The surface this nanobody covers on its target, a DUF2383 domain-containing protein, is formed mainly by two helical stretches and the tail of the chain. Phenylalanines, leucines and isoleucines make much of it hydrophobic, with charged and polar residues among them.

Target sequence: MEANKSYKSFNENKSIEELKYNMLQYTIRIEEELIEYKFYQNLIEASTFKGNSMNLFENLEMFKKDIKTTEKEAFALLDEIKLHSNSISNKIECDDLSCDNFFINKHNELEEKTYNFFRKCKAFKIQMFQYLESVLKI

Starting nanobody: QVQLVESGGGLVQAGGSLRLSCAASGSTSSIIFTGWYRQAPGKERELVAAINRSGDSTYYADSVKGRFTISRDNAKNTVYLQMNSLKPEDTAVYYCAALSPKAVQLYWGQGTQVTVSS

The two are predicted to dock like this:
Amino acid sequence: MEANKSYKSFNENKSIEELKYNMLQYTIRIEEELIEYKFYQNLIEASTFKGNSMNLFENLEMFKKDIKTTEKEAFALLDEIKLHSNSISNKIECDDLSCDNFFINKHNELEEKTYNFFRKCKAFKIQMFQYLESVLKI
Amino acid sequence: QVQLVESGGGLVQAGGSLRLSCAASGSTSSIIFTGWYRQAPGKERELVAAINRSGDSTYYADSVKGRFTISRDNAKNTVYLQMNSLKPEDTAVYYCAALSPKAVQLYWGQGTQVTVSS
């Protein structure tokens, strides 16, 4: 079974405002993930852990590193979305089909990057919660 | 499922106090950590304070240390944020968040507005 959905866009017929709206929605969702990742960092720092947990420091350091890496990826993706959204705003008078196709291809690329980012976030959340459930004092 | 309902927001003059409540309902025994976040217009949402289920581990942001106190009442499934010596820069929507690892879920409330006037 295919692990991920193949992205196919219907963006050729969309208005400039529709494309810009999509990028705004992706920005909002990525910013929501950053809020959750800050919560995860705070949870690890604020919690007490069971004293008999093997490799506790090593595993917590791995999760802290993965949180930081994911945050860096989120900020980089937000920057790409901002640049593309500004490009959308500047393309009001494009009357060339090749201009439209190049533009739509960049939009589709960012949508695929955003989808893969969210898939990574979900996998991380599952892995981290399973570990934390086993080692947290509550 | 868990539902979180914030209350206690409102308008208050600088130097005043408010007490926020986050009431949890549903599968609340699965919650192990609860935090208060705030978001001012045009700013990122930030963690203000947090508390674990037992109440023996707390966290405070530097900007609120000494002014805000987080506490919990497990009989009522409620977490409180006592906000004293309020400043205009404390103006924000305040959100409650709760973690349930067994459900693989982070829950958020709808938020409550706090406005501090000079």

Residues are numbered sequentially along each chain, with no antibody numbering scheme. At the start, the binder's CDR3 loop lies against target residues E36, F39, K125, I126, F129 and E133. CDR1 and CDR2 reach the target's F39, L43, A46 and terminal I138, while the framework meets its I35, F39 and N42. All structures and effects on binding here are computed, and none has been tested by experiment.

## Variant 1: I32W

With I32W in CDR1, the binder is predicted to bind about as readily as before. Isoleucine touches only the target's I138, whereas the larger tryptophan also reaches L132, E133 and L136. Meanwhile, binder K102 loses its contact with target E133, which may offset the extra coverage. The starting design remains the current lead.

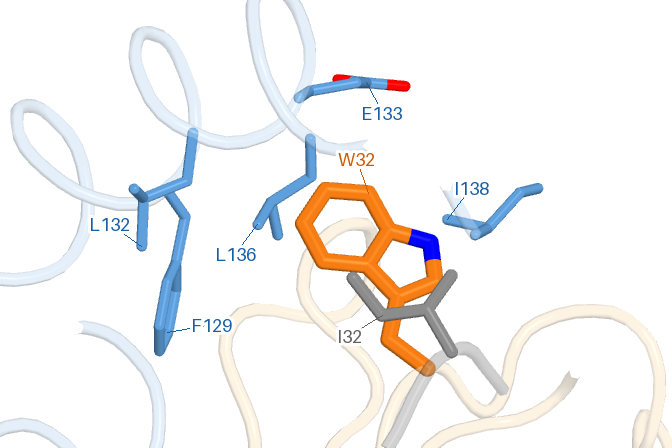
I32W beside target L132, E133, L136 and I138, with the old side chain in gray, the new one in orange and target residues in blue. These views use one predicted model apiece and draw its polar contacts as dashes; the description keeps to bonds found in a majority of the models.

## Variant 2: I32Y

The prediction for I32Y is unfavorable. Isoleucine rests against target I138, but the tyrosine variant cannot be placed reliably, so its contacts are unknown. Bulk alone is an unlikely explanation, since the larger tryptophan is tolerated. I32 stays.

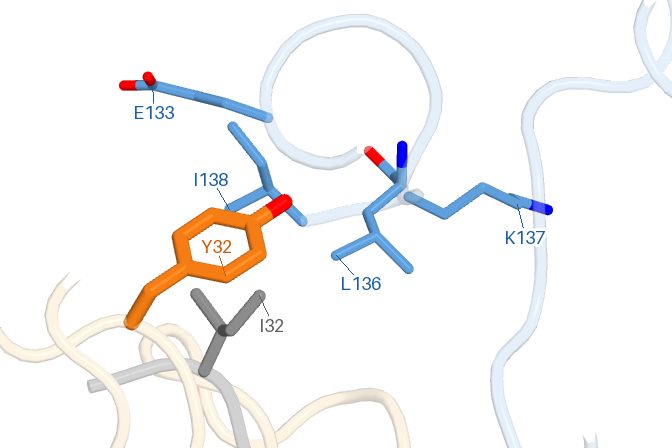
I32Y with target E133, L136, K137 and I138.

## Variant 3: L106R

If L106R is built into CDR3, the binder is expected to be a far looser partner. Leucine lies against target E36 and F39, and no dependable bound structure emerges with arginine. A nearby glutamate might seem to invite a positive charge, but the cost of burying that charge beside a phenylalanine may outweigh any attraction. The mutation is dropped.

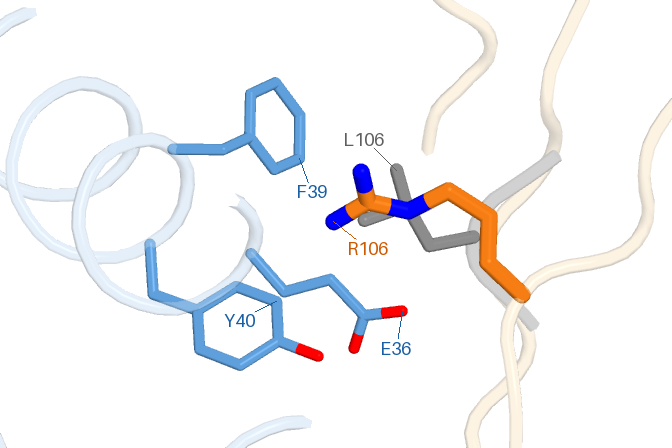
L106R with target E36, F39 and Y40.

## Variant 4: Q105R

Where Q105R is made, predicted affinity is roughly preserved. Glutamine and arginine both only graze target F129, suggesting that this CDR3 side chain contributes little to the interface. The contact between binder K102 and target E133 disappears at little apparent cost. The current lead is unchanged.

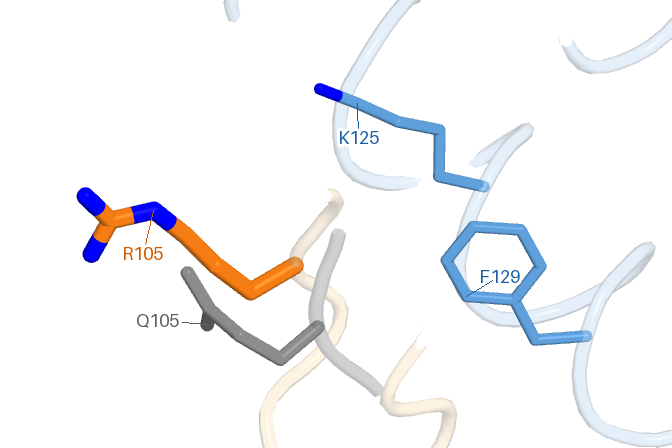
Q105R near target K125 and F129.

## Variant 5: L99F

The model suggests that L99F raises affinity. In CDR3, leucine touches target F39 and F129. Phenylalanine keeps both and adds L43, L132 and L136, probably filling the hydrophobic space between the helices more completely.

Other contacts appear too: binder I32 meets target L136, binder Y37 meets target N42, and binder N52 meets target I138. This variant becomes the current lead.

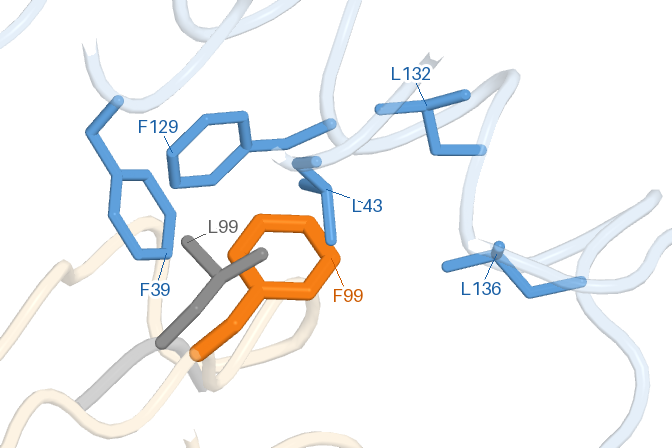
L99F among target F39, L43, F129, L132 and L136.

## Variant 6: F33I

Adding F33I to the current lead loosens its predicted grip. The CDR1 phenylalanine spans target F39, L43 and A46, while isoleucine keeps only L43 and picks up L136. Binder Y37, N52 and F99 each lose a contact as well. A flat ring seems to cover this helix better than a short, branched chain, and F33 is kept.

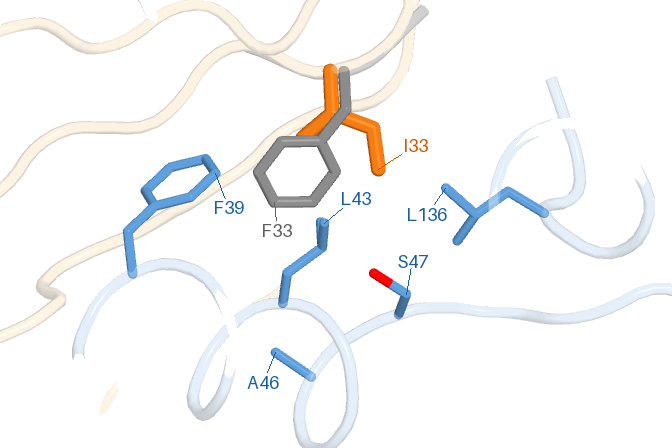
F33I with target F39, L43, A46 and L136.

## Variant 7: P101K

Carrying P101K, the binder is predicted to bind far less readily. Proline sits against target F129 and E133, and the lysine variant has no trustworthy placement to compare. Because proline restricts the backbone, it may hold CDR3 in a shape worth more than a possible salt bridge to the glutamate. P101 stays.

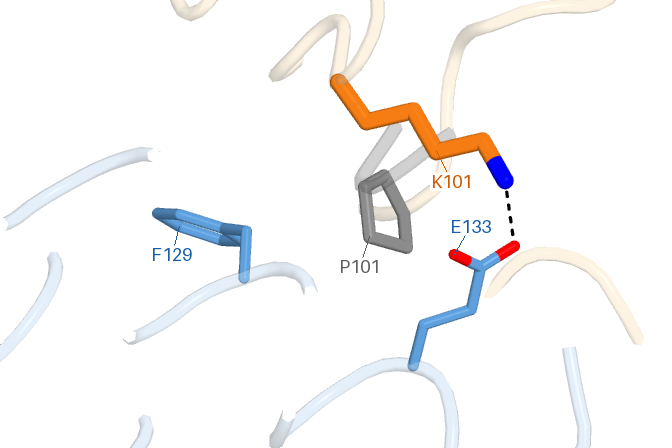
P101K with target F129 and E133.

## Variant 8: N52V

N52V is computed to be strongly unfavorable. This CDR2 asparagine hydrogen-bonds to the backbone of target K137 and leans on I138. Valine's side chain cannot form such a bond, a plausible reason for the loss, although its bound arrangement is too uncertain to inspect. The current lead keeps N52.

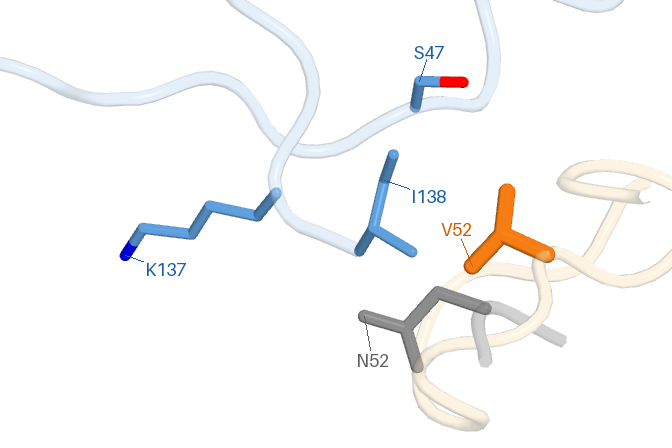
N52V with target S47, K137 and I138.

## Variant 9: Y59W

If Y59W is introduced into CDR2, the target is expected to find the binder a tighter partner. Both rings rest on target A46, and binder F99 loses its contact with target L132, so the contacts do not explain the gain. The broader indole may simply cover the small alanine better. Y59W joins L99F in the current lead.

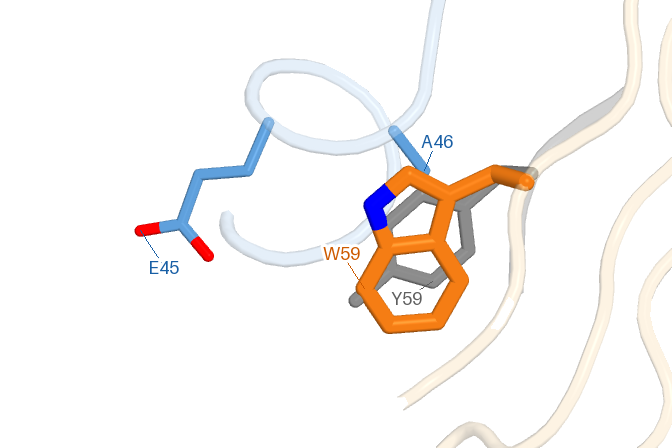
Y59W beside target E45 and A46.

## Variant 10: N52H

With N52H, predicted affinity falls steeply. In the current lead, asparagine hydrogen-bonds to the backbone of both target K137 and I138; with histidine, the model finds no convincing arrangement. Histidine can form hydrogen bonds too, so this result and the valine result together suggest that the tail needs asparagine's particular size and geometry. N52 stays.

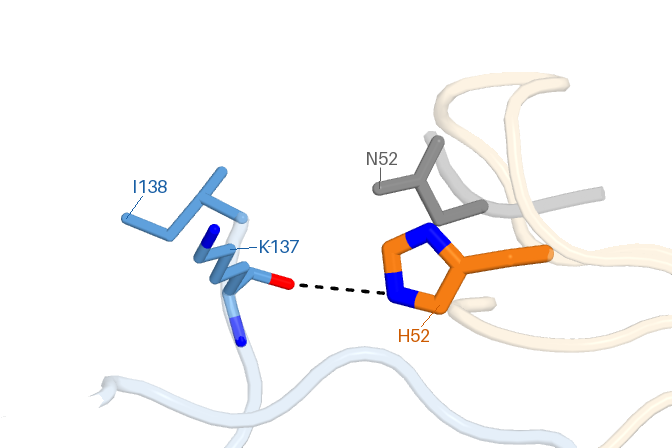
N52H with target K137 and I138.

## Variant 11: W59V

The model suggests that W59V leaves affinity far lower. Valine still touches target A46, but binder F33 loses its hold on target F39 and A46. A new salt bridge between binder E44 and target K38 does not rescue the variant. Shrinking this side chain may shift how the nanobody sits, and W59 is retained.

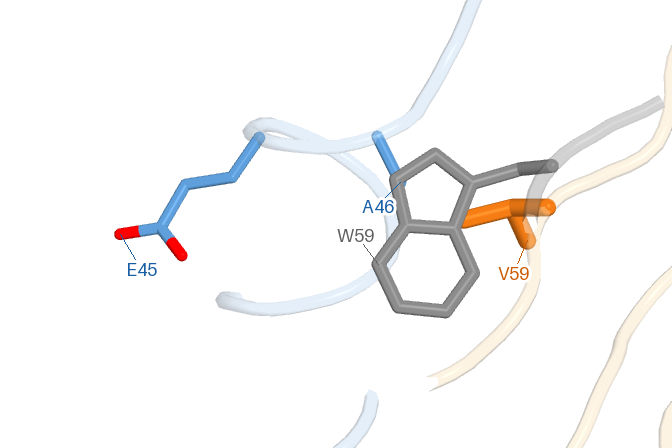
W59V beside target E45 and A46.

## Variant 12: L106I

Grafting L106I onto the current lead improves its predicted grip. Isoleucine keeps leucine's contacts with target E36 and F39 and adds Y40 and F129, reaching both helices. Binder F99 regains target L132, and the backbone of binder V104 gains a hydrogen bond to target K125.

Leucine and isoleucine differ only in where they branch, so shape is the likely explanation, and the arginine result also fits a snug, nonpolar site. L106I is carried forward with L99F and Y59W.

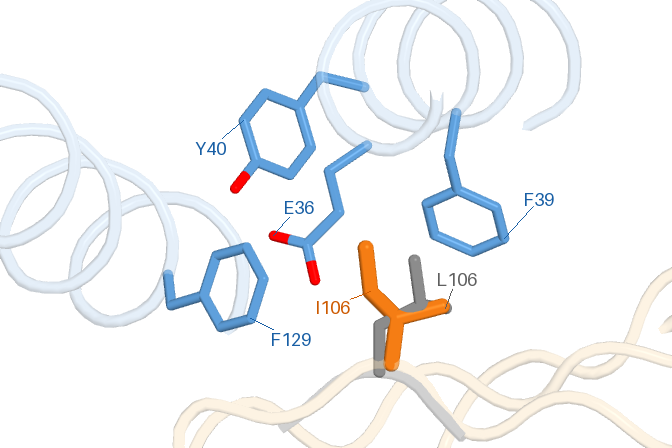
L106I among target E36, F39, Y40 and F129.

## Variant 13: S57I

With S57I in CDR2, the binder is expected to engage the target far less readily. Serine hydrogen-bonds to target T48, whereas isoleucine merely rests against it. Binder N52 also loses its bond to the target's K137 backbone, and binder Y37 and F99 each give up a contact. Nonpolar bulk appears to disturb this polar corner, so S57 stays.

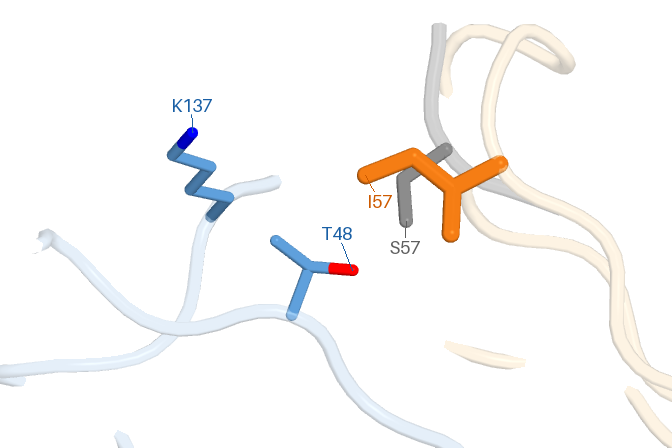
S57I near target T48 and K137.

## Variant 14: W59M

W59M comes out strongly unfavorable in the model. Methionine, like tryptophan, touches target A46, but elsewhere binder Y37 parts from target N42, binder F99 from target L132, and binder V104 loses its hydrogen bond to target K125. As with valine, the distant losses suggest that a broad ring here helps seat the whole binder. The mutation is not kept.

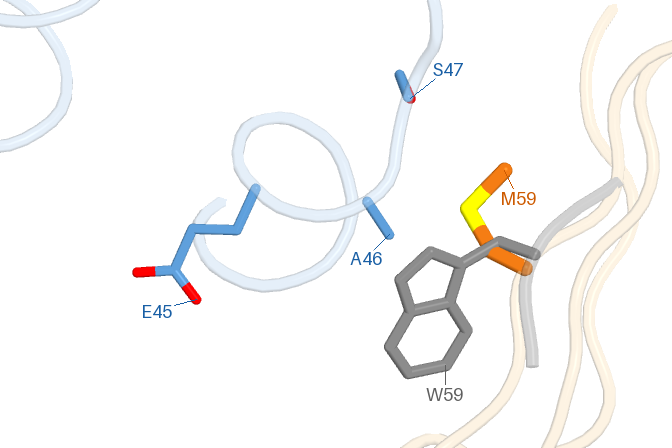
W59M beside target E45, A46 and S47.

## Variant 15: F99T

Where F99T is made, computed affinity drops sharply. Threonine still touches target F39 and F129 but no longer reaches L43, L132 or L136, and the bond from binder V104 to target K125 is lost. A small, polar side chain probably leaves this hydrophobic space underfilled, consistent with phenylalanine's advantage over leucine. F99 stays.

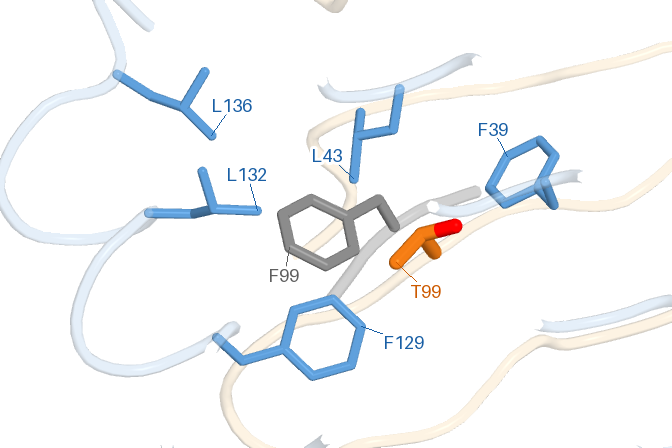
F99T among target F39, L43, F129, L132 and L136.

## What this target wants from a binder

The best design overall is Y59W/L99F/L106I. It is predicted to bind far better than the starting nanobody, and its interface is modeled with confidence.

Final sequence: QVQLVESGGGLVQAGGSLRLSCAASGSTSSIIFTGWYRQAPGKERELVAAINRSGDSTWYADSVKGRFTISRDNAKNTVYLQMNSLKPEDTAVYYCAAFSPKAVQIYWGQGTQVTVSS

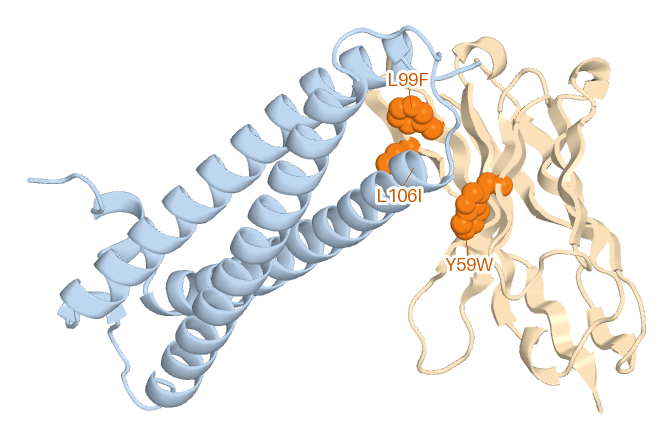
The final complex, with the target in pale blue, the binder in pale orange and the side chains that differ from the start as orange spheres.

The predictions favor a closely fitted hydrophobic center over target F39 and F129. On the binder, that means a large aromatic at 99 and isoleucine at 106, each reaching both helices, supported by phenylalanine at 33 and proline at 101. At binder position 59 they favor a broad ring over target A46, with tryptophan the best of those tried.

Toward the target's loops, the preference is for small, polar side chains: binder N52 bonds to the backbone of the target's tail, and binder S57 to target T48. Binder positions 32 and 105 each tolerate one substitution tried, but neither yields a predicted gain.

The modeled results argue against putting long, positively charged side chains at binder positions 101 or 106, trading the rings at 33, 59 or 99 for smaller side chains, and replacing the hydrogen-bonding residues at 52 and 57. Touching more of the target is not enough by itself, as I32W shows; here, added contacts accompany better predicted binding when they fill out the hydrophobic center.